# Reshaping a nanobody against a bacterial RNA-binding protein

The target is an RNA-binding protein from a Paracoccaceae bacterium, or possibly one domain of it.

Target sequence: MKELEHCRIDKWLWACRFFKTRSISHKVVEHGKVRLNGRKLRKPSTLLRITDVITLTRGDSVIVVRVLSLPLHRGSAKNSADWYANI

Starting nanobody: EVQLAESGGGLVEPGGSLRLSCAASGRTFGIFAMGWGRQAPGKQRELVATIFSDGDTLYVDSVKGRFTISRDNAKNTVYLQMNSLKPEDTAVYYCNAIRQIGSRRATASWGQGTQVTVSS

Folding the sequences together gives this model.
Amino acid sequence: MKELEHCRIDKWLWACRFFKTRSISHKVVEHGKVRLNGRKLRKPSTLLRITDVITLTRGDSVIVVRVLSLPLHRGSAKNSADWYANI
Amino acid sequence: EVQLAESGGGLVEPGGSLRLSCAASGRTFGIFAMGWGRQAPGKQRELVATIFSDGDTLYVDSVKGRFTISRDNAKNTVYLQMNSLKPEDTAVYYCNAIRQIGSRRATASWGQGTQVTVSS
């Protein structure tokens, strides 16, 4: 499968199933709930690259992950967990 | 490369309070987040509170309003004030630090842990 060099953070969060819809992912980034490499983001269109570190809150979890893959499509619950590593 | 020293754990009754401390030493340049995770027997370690270099904090829902994370930048020390403790808070509490290595990489370091026991 072709792997992207870049991916929007809002699309990536949705693709990896951190959020149910792209609209939710978009709003979460706009509201300053996501950090990239330690920096608080406000632009959902910010581009990710492999090895980037993302911090967010999802439900009852504080999540810190390293980007391992930049998928083209939304993943299944099973496969999407392989696209990042908890650190 | 980063060494983390936790203290402040102990035995406390339900409803009580404890204050955990964690001092970072060694290669501390580039740390952009420090925080606390906990691991109860038979469970996976979970992050419960994080503080960033700009002072922002994140908490999991189960500790919001009861736990407060704070930091003393001059001492590279993070604190966790734990109030209204419940038996469910019983765990080994681990300090962590996330340090940036280069422009796009980070590494996490974890301490040895301090036991918190909430029991009547």

The site spans target strand residues including R35, V53, T55, V62, V64 and R66, and loop residues including N37, G38, K40 and D60. All structures and binding changes here are computed, and none is confirmed by measurement. Numbering runs sequentially along each chain, and residues belong to the binder unless marked as the target's. The starting nanobody is the first lead.

## Variant 1

Problem: Does F32→V + D56→S + R104→T compromise binding?

Solution: Yes, predicted binding weakens, and no reliable pose emerges. In the lead, F32 rests on target N37 and G38, D56 forms salt bridges with target R35 and K40, and R104 forms one with target D52. Smaller, neutral replacements probably surrender too much.

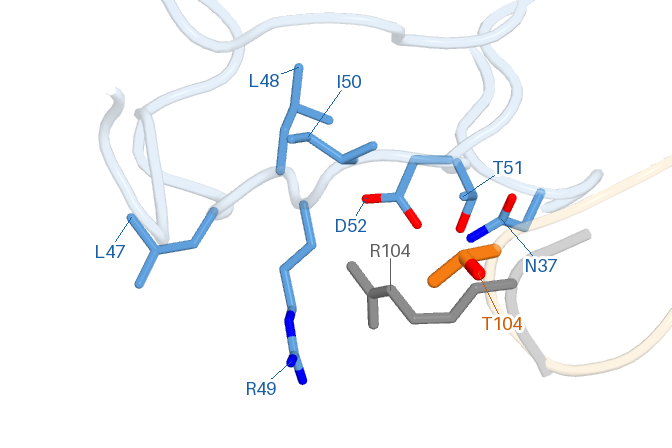
R104→T on the earlier pose near target R49, T51 and D52, with the old side chain gray, the new orange and target residues blue. Throughout, dashed lines are the polar contacts of just the one model drawn; some don't hold up in repeat predictions, and the text doesn't count them.

## Variant 2

Problem: How does D56→S + L58→D + R104→T affect the bound state?

Solution: It is predicted to be greatly destabilised, with no dependable pose. The same salt bridges are forfeited, and a charge replaces the leucine covering hydrophobic target V62, a likely added penalty.

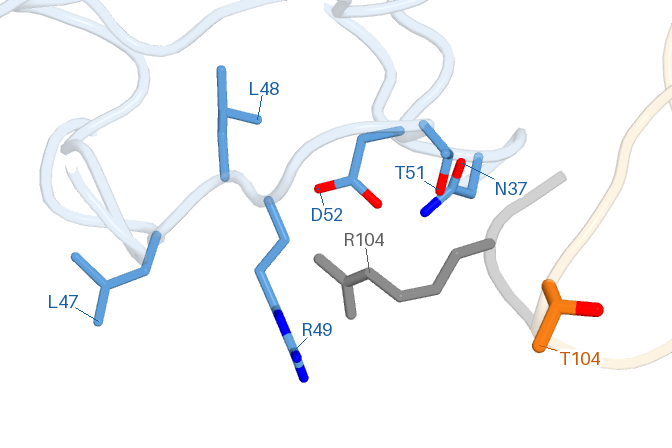
R104→T on the earlier pose, beside target R49, T51 and D52.

## Variant 3

Problem: How would binding shift with F32→Y + R105→Y + A106→S?

Solution: It would probably strengthen, making this the current lead. R105 only grazed target T51, whereas Y105 packs against and hydrogen-bonds to target R66, a plausible source of the gain. Positions 32 and 106 keep their contacts, and L58 gains target T57.

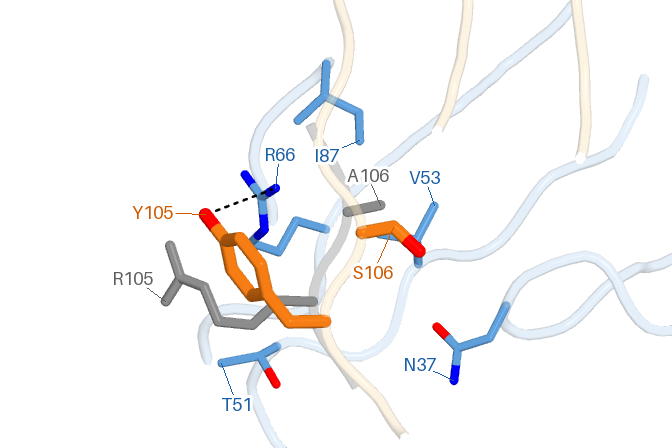
R105→Y and A106→S near target V53 and R66.

## Variant 4

Problem: Does D56→E + S106→L + A108→L compromise binding?

Solution: Yes, severely, by prediction, and the pose becomes uncertain. S106 and A108 lie against target V53 and I87 respectively, where leucines may be too bulky. Glutamate keeps D56's charge but could misplace it.

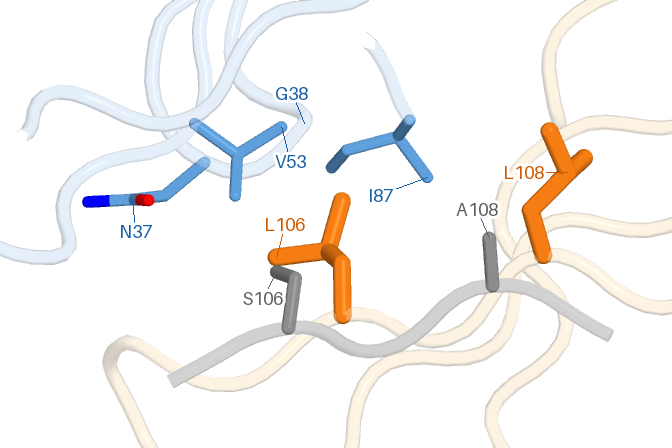
S106→L and A108→L near target V53 and I87.

## Variant 5

Problem: What is the impact of Y32→F + S106→T on the bound state?

Solution: Marked destabilisation is predicted. Both positions keep their partners, but Y105 stops packing on target R66. The missing hydroxyl or threonine's branch might disturb the fit, though the contacts hardly explain so large a drop.

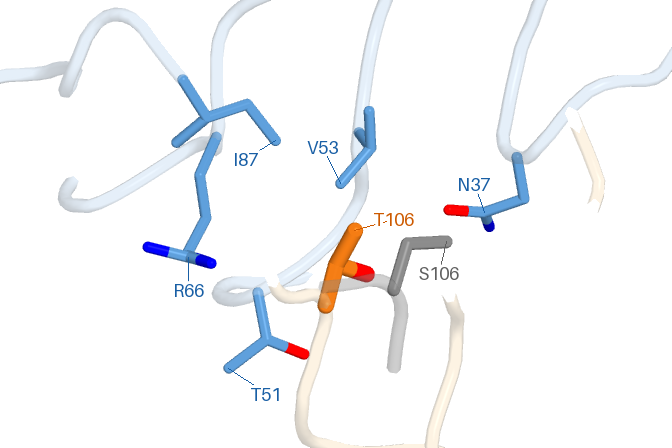
S106→T near target V53 and R66.

## Variant 6

Problem: How would binding respond to A33→L + D54→M + Y59→D?

Solution: It would probably strengthen, and this becomes the current lead. L33 and D59 contact the target only lightly, and M54 abandons the salt bridge to target R35. The pose shifts: D56 loses target K40, but Y32 hydrogen-bonds to the target G38 backbone and reaches target V53, while R38 pairs with target D60. This reseating probably outweighs the losses.

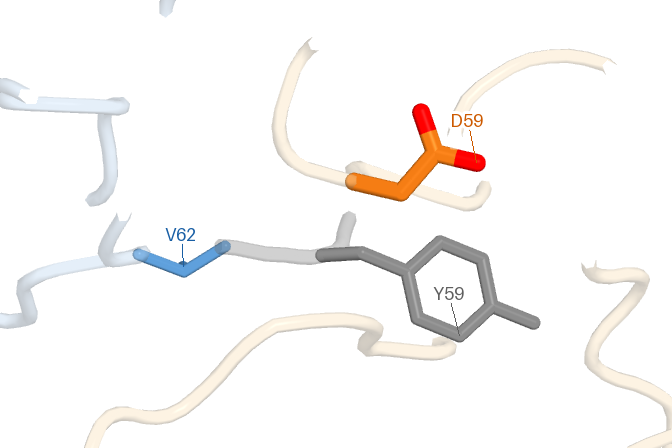
Y59→D beside target V62.

## Variant 7

Problem: Does F52→P + L58→A + Y105→P compromise binding relative to the current lead?

Solution: Yes, the predicted loss is large, with no credible pose. F52 and L58 cover target R35 and T55, while Y105 now only skims target R66. Shrinking them probably hollows out the interface, and prolines may distort the backbone.

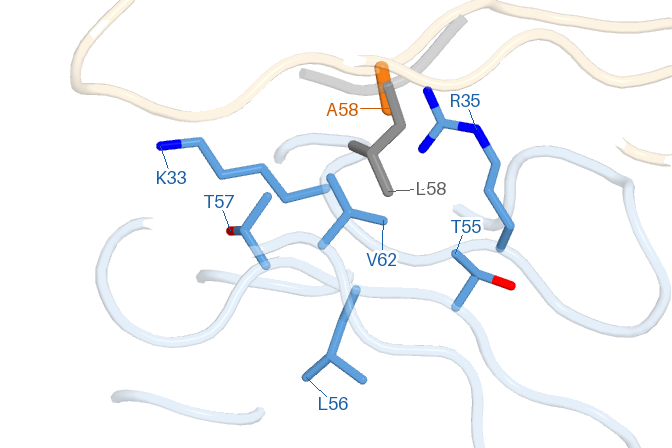
L58→A on the earlier pose, facing target R35, T55, L56 and T57.

## Variant 8

Problem: How would you characterise the bound state after F52→Q + T57→E + I98→K?

Solution: It is modelled as far less stable, without a settled pose. Glutamine replaces the ring on target R35, G38 and T55, and lysine brings charge to hydrophobic target V64 and I87, both plausibly costly. T57 binds target R35 through its backbone, leaving glutamate's effect unclear.

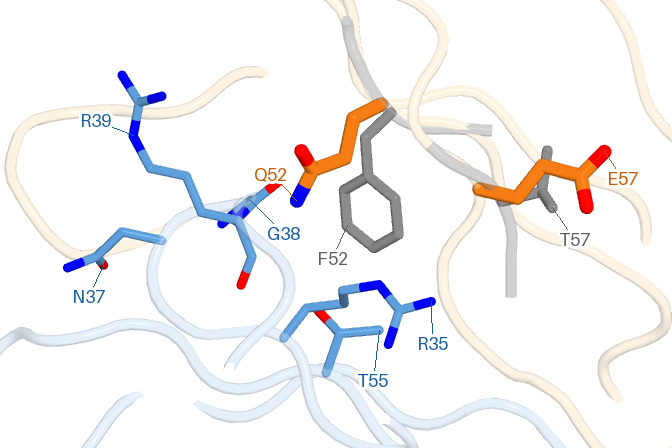
F52→Q and T57→E on the earlier pose, near target R35, G38 and T55.

## Variant 9

Problem: How would binding shift with Y32→L + M54→E + Q100→F?

Solution: It would likely weaken sharply. E54 pairs with target R35 and F100 packs on target N37 and V53, yet the pose moves. L32 loses tyrosine's hydrogen bond and most packing, and R38 releases target D60. The new contacts apparently cannot compensate.

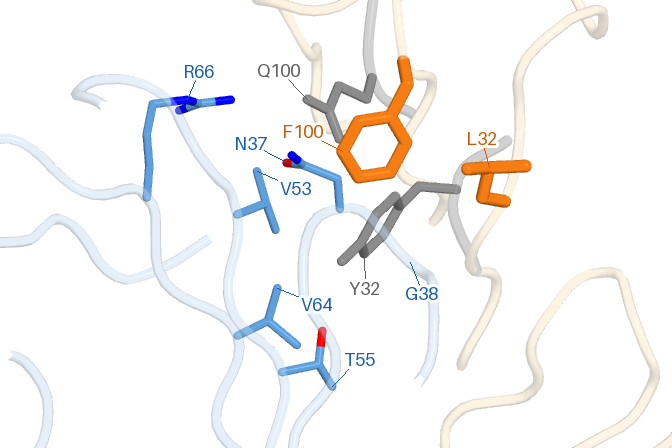
Y32→L and Q100→F near target N37, G38 and V53.

## Variant 10

Problem: Does T57→L + S103→V + R104→Q compromise binding?

Solution: Yes, heavily, according to the prediction. Backbone hydrogen bonds from position 57 to target R35 and from 103 to target R66 vanish, as do R104's faint contacts. Side chains may therefore matter by positioning the backbone.

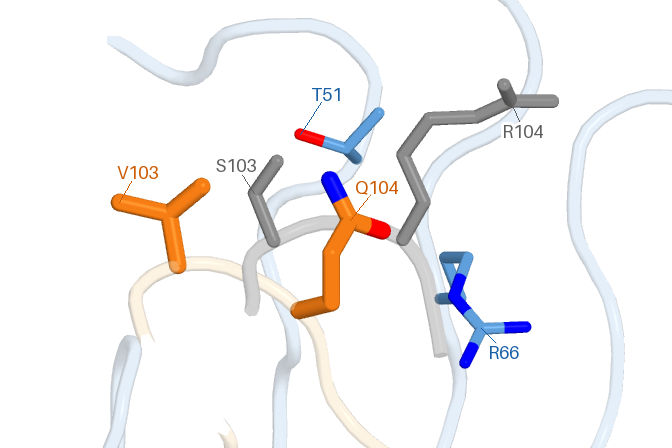
S103→V and R104→Q near target T51 and R66.

## Variant 11

Problem: What does Y32→L + F52→H + R104→Q do to the bound state?

Solution: Strong destabilisation is expected, and no pose is trustworthy. Both rings bordering target G38 change: leucine lacks tyrosine's hydroxyl, and histidine is smaller and more polar than phenylalanine. These probably matter more than R104's light touch.

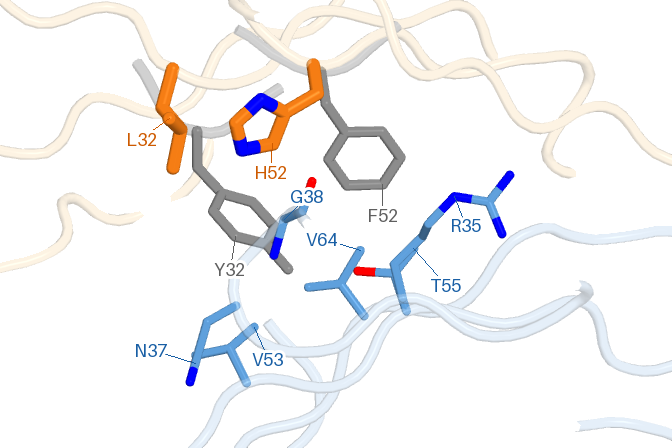
Y32→L and F52→H on the earlier pose, around target R35, G38 and T55.

## Variant 12

Problem: How would binding change with D56→W + S103→D?

Solution: It would likely weaken greatly, with no convincing pose. Tryptophan cannot reproduce the salt bridge to target R35, and aspartate may upset S103's backbone bond to target R66 despite the complementary charge.

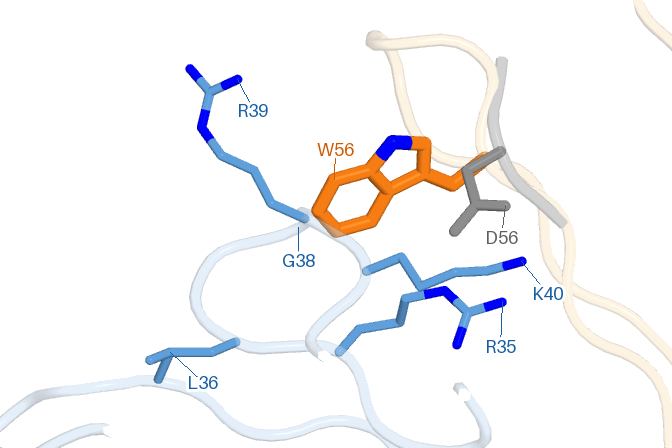
D56→W on the earlier pose, near target R35 and K40.

## Variant 13

Problem: Does M54→D + D59→Y + R104→T compromise binding?

Solution: Yes, predicted binding falls steeply. Salt bridges from D54 to target R35 and D56 to target K40 return, but the pose shifts, costing Y32 its hydrogen bond and R38 its pairing. As in variant 9, an acid at 54 may favor a poorer seating.

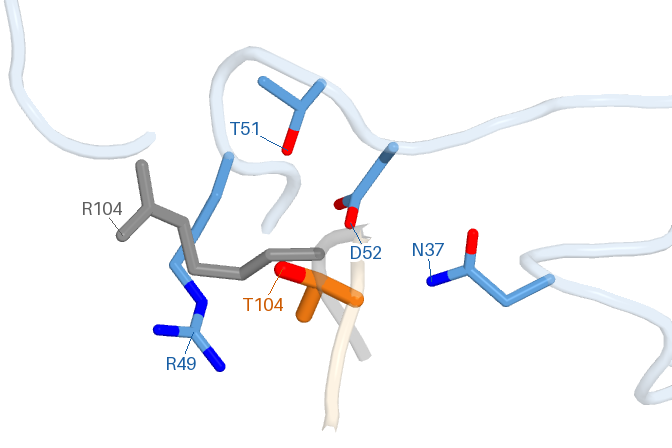
R104→T near target R49 and T51, with the old binder laid onto the new pose.

## Variant 14

Problem: How does M54→S + Q100→V affect the bound state?

Solution: It is predicted to be stabilised, and this becomes the current lead. S54 brushes target G38, V100 adds light contact with target I87, and S103 and E46 gain packing on target T51 and D60 respectively. Smaller side chains may allow a closer fit.

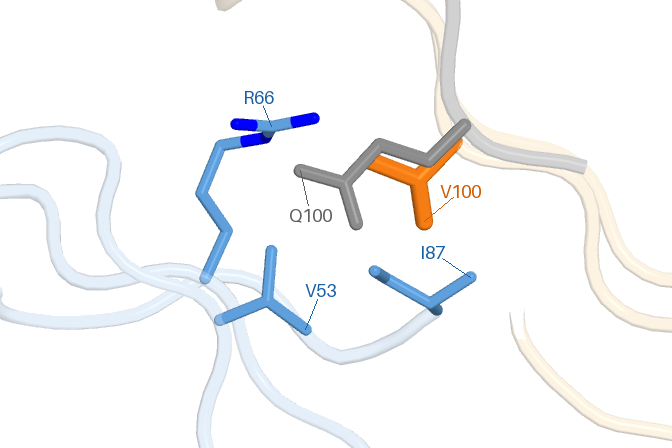
Q100→V near target V53, R66 and I87.

## Variant 15

Problem: How would binding shift with L33→V + D56→A + S106→N?

Solution: It would likely weaken drastically, leaving the pose unresolved. Alanine cannot pair with target R35, valine shortens L33's reach toward target T55 and V64, and asparagine may crowd target I87.

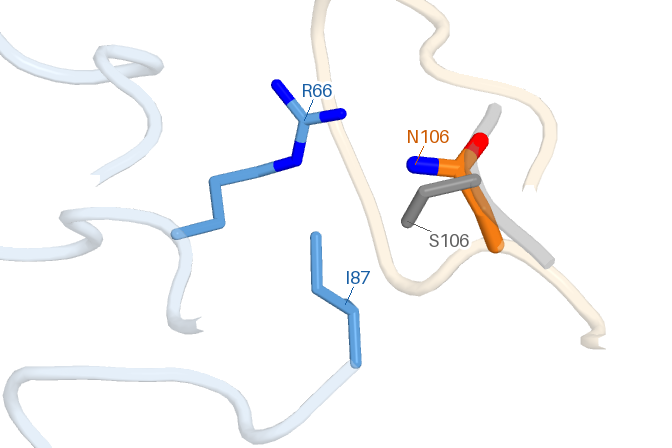
S106→N near target R66 and I87.

## Variant 16

Problem: Does L33→V + D56→S compromise binding?

Solution: Yes, the predicted loss is again large, with no reliable pose even though S106 stays. Since L33 makes only glancing contacts, losing D56's bridge to target R35 is the likelier cause, although neither substitution is isolated.

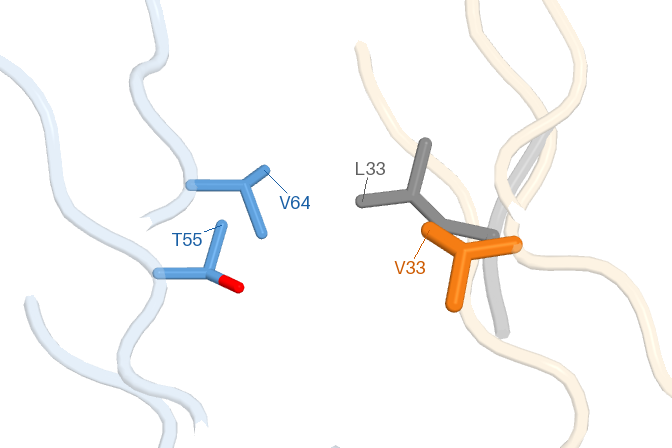
L33→V on the earlier pose, near target T55 and V64.

## Variant 17

Problem: How would you characterise the impact of L33→F + V100→P + S103→A?

Solution: The modelled bound state is much less stable. F33 packs on target G38, while Y32 loses its hold on target N37 and G38, suggesting the rings compete. P100 loses target I87, and A103 loses target T51 but keeps its backbone bond.

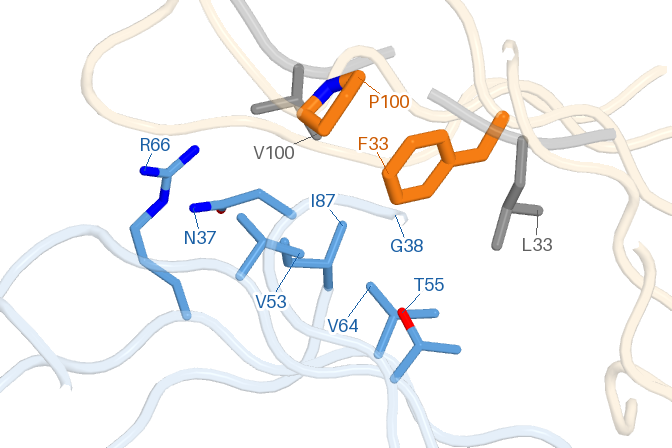
L33→F and V100→P near target G38, V53 and I87.

## What the target favors

Variant 14 is the best design, predicted to bind far better than the start. It carries F32→Y + A33→L + D54→S + Y59→D + Q100→V + R105→Y + A106→S.

Final sequence: EVQLAESGGGLVEPGGSLRLSCAASGRTFGIYLMGWGRQAPGKQRELVATIFSSGDTLDVDSVKGRFTISRDNAKNTVYLQMNSLKPEDTAVYYCNAIRVIGSRYSTASWGQGTQVTVSS

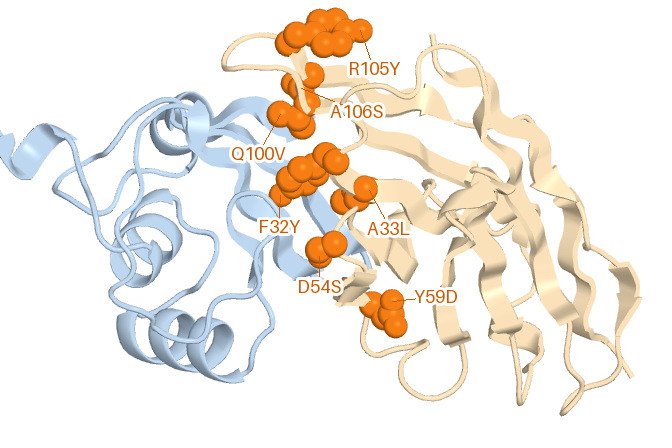
The final complex, with the target pale blue, the binder pale orange and side chains differing from the start as orange spheres.

Because substitutions came in groups, individual preferences remain inferences. The predictions favor tyrosine at 32, hydrogen-bonding to target G38 and T55, and aspartate at 56, paired with target R35. They favor hydrophobic F52 and L58 over target R35 and T55, and I98 against target V64 and I87. Framework R38 and L47 hold target D60 and V62 respectively, while the backbones of T57 and S103 bind target R35 and R66.

Small serines appear to suit 54, 103 and 106. The predictions discourage replacing D56, putting an acid at 54, enlarging 106, placing an aromatic ring at 33, or making 52, 58 or 98 polar.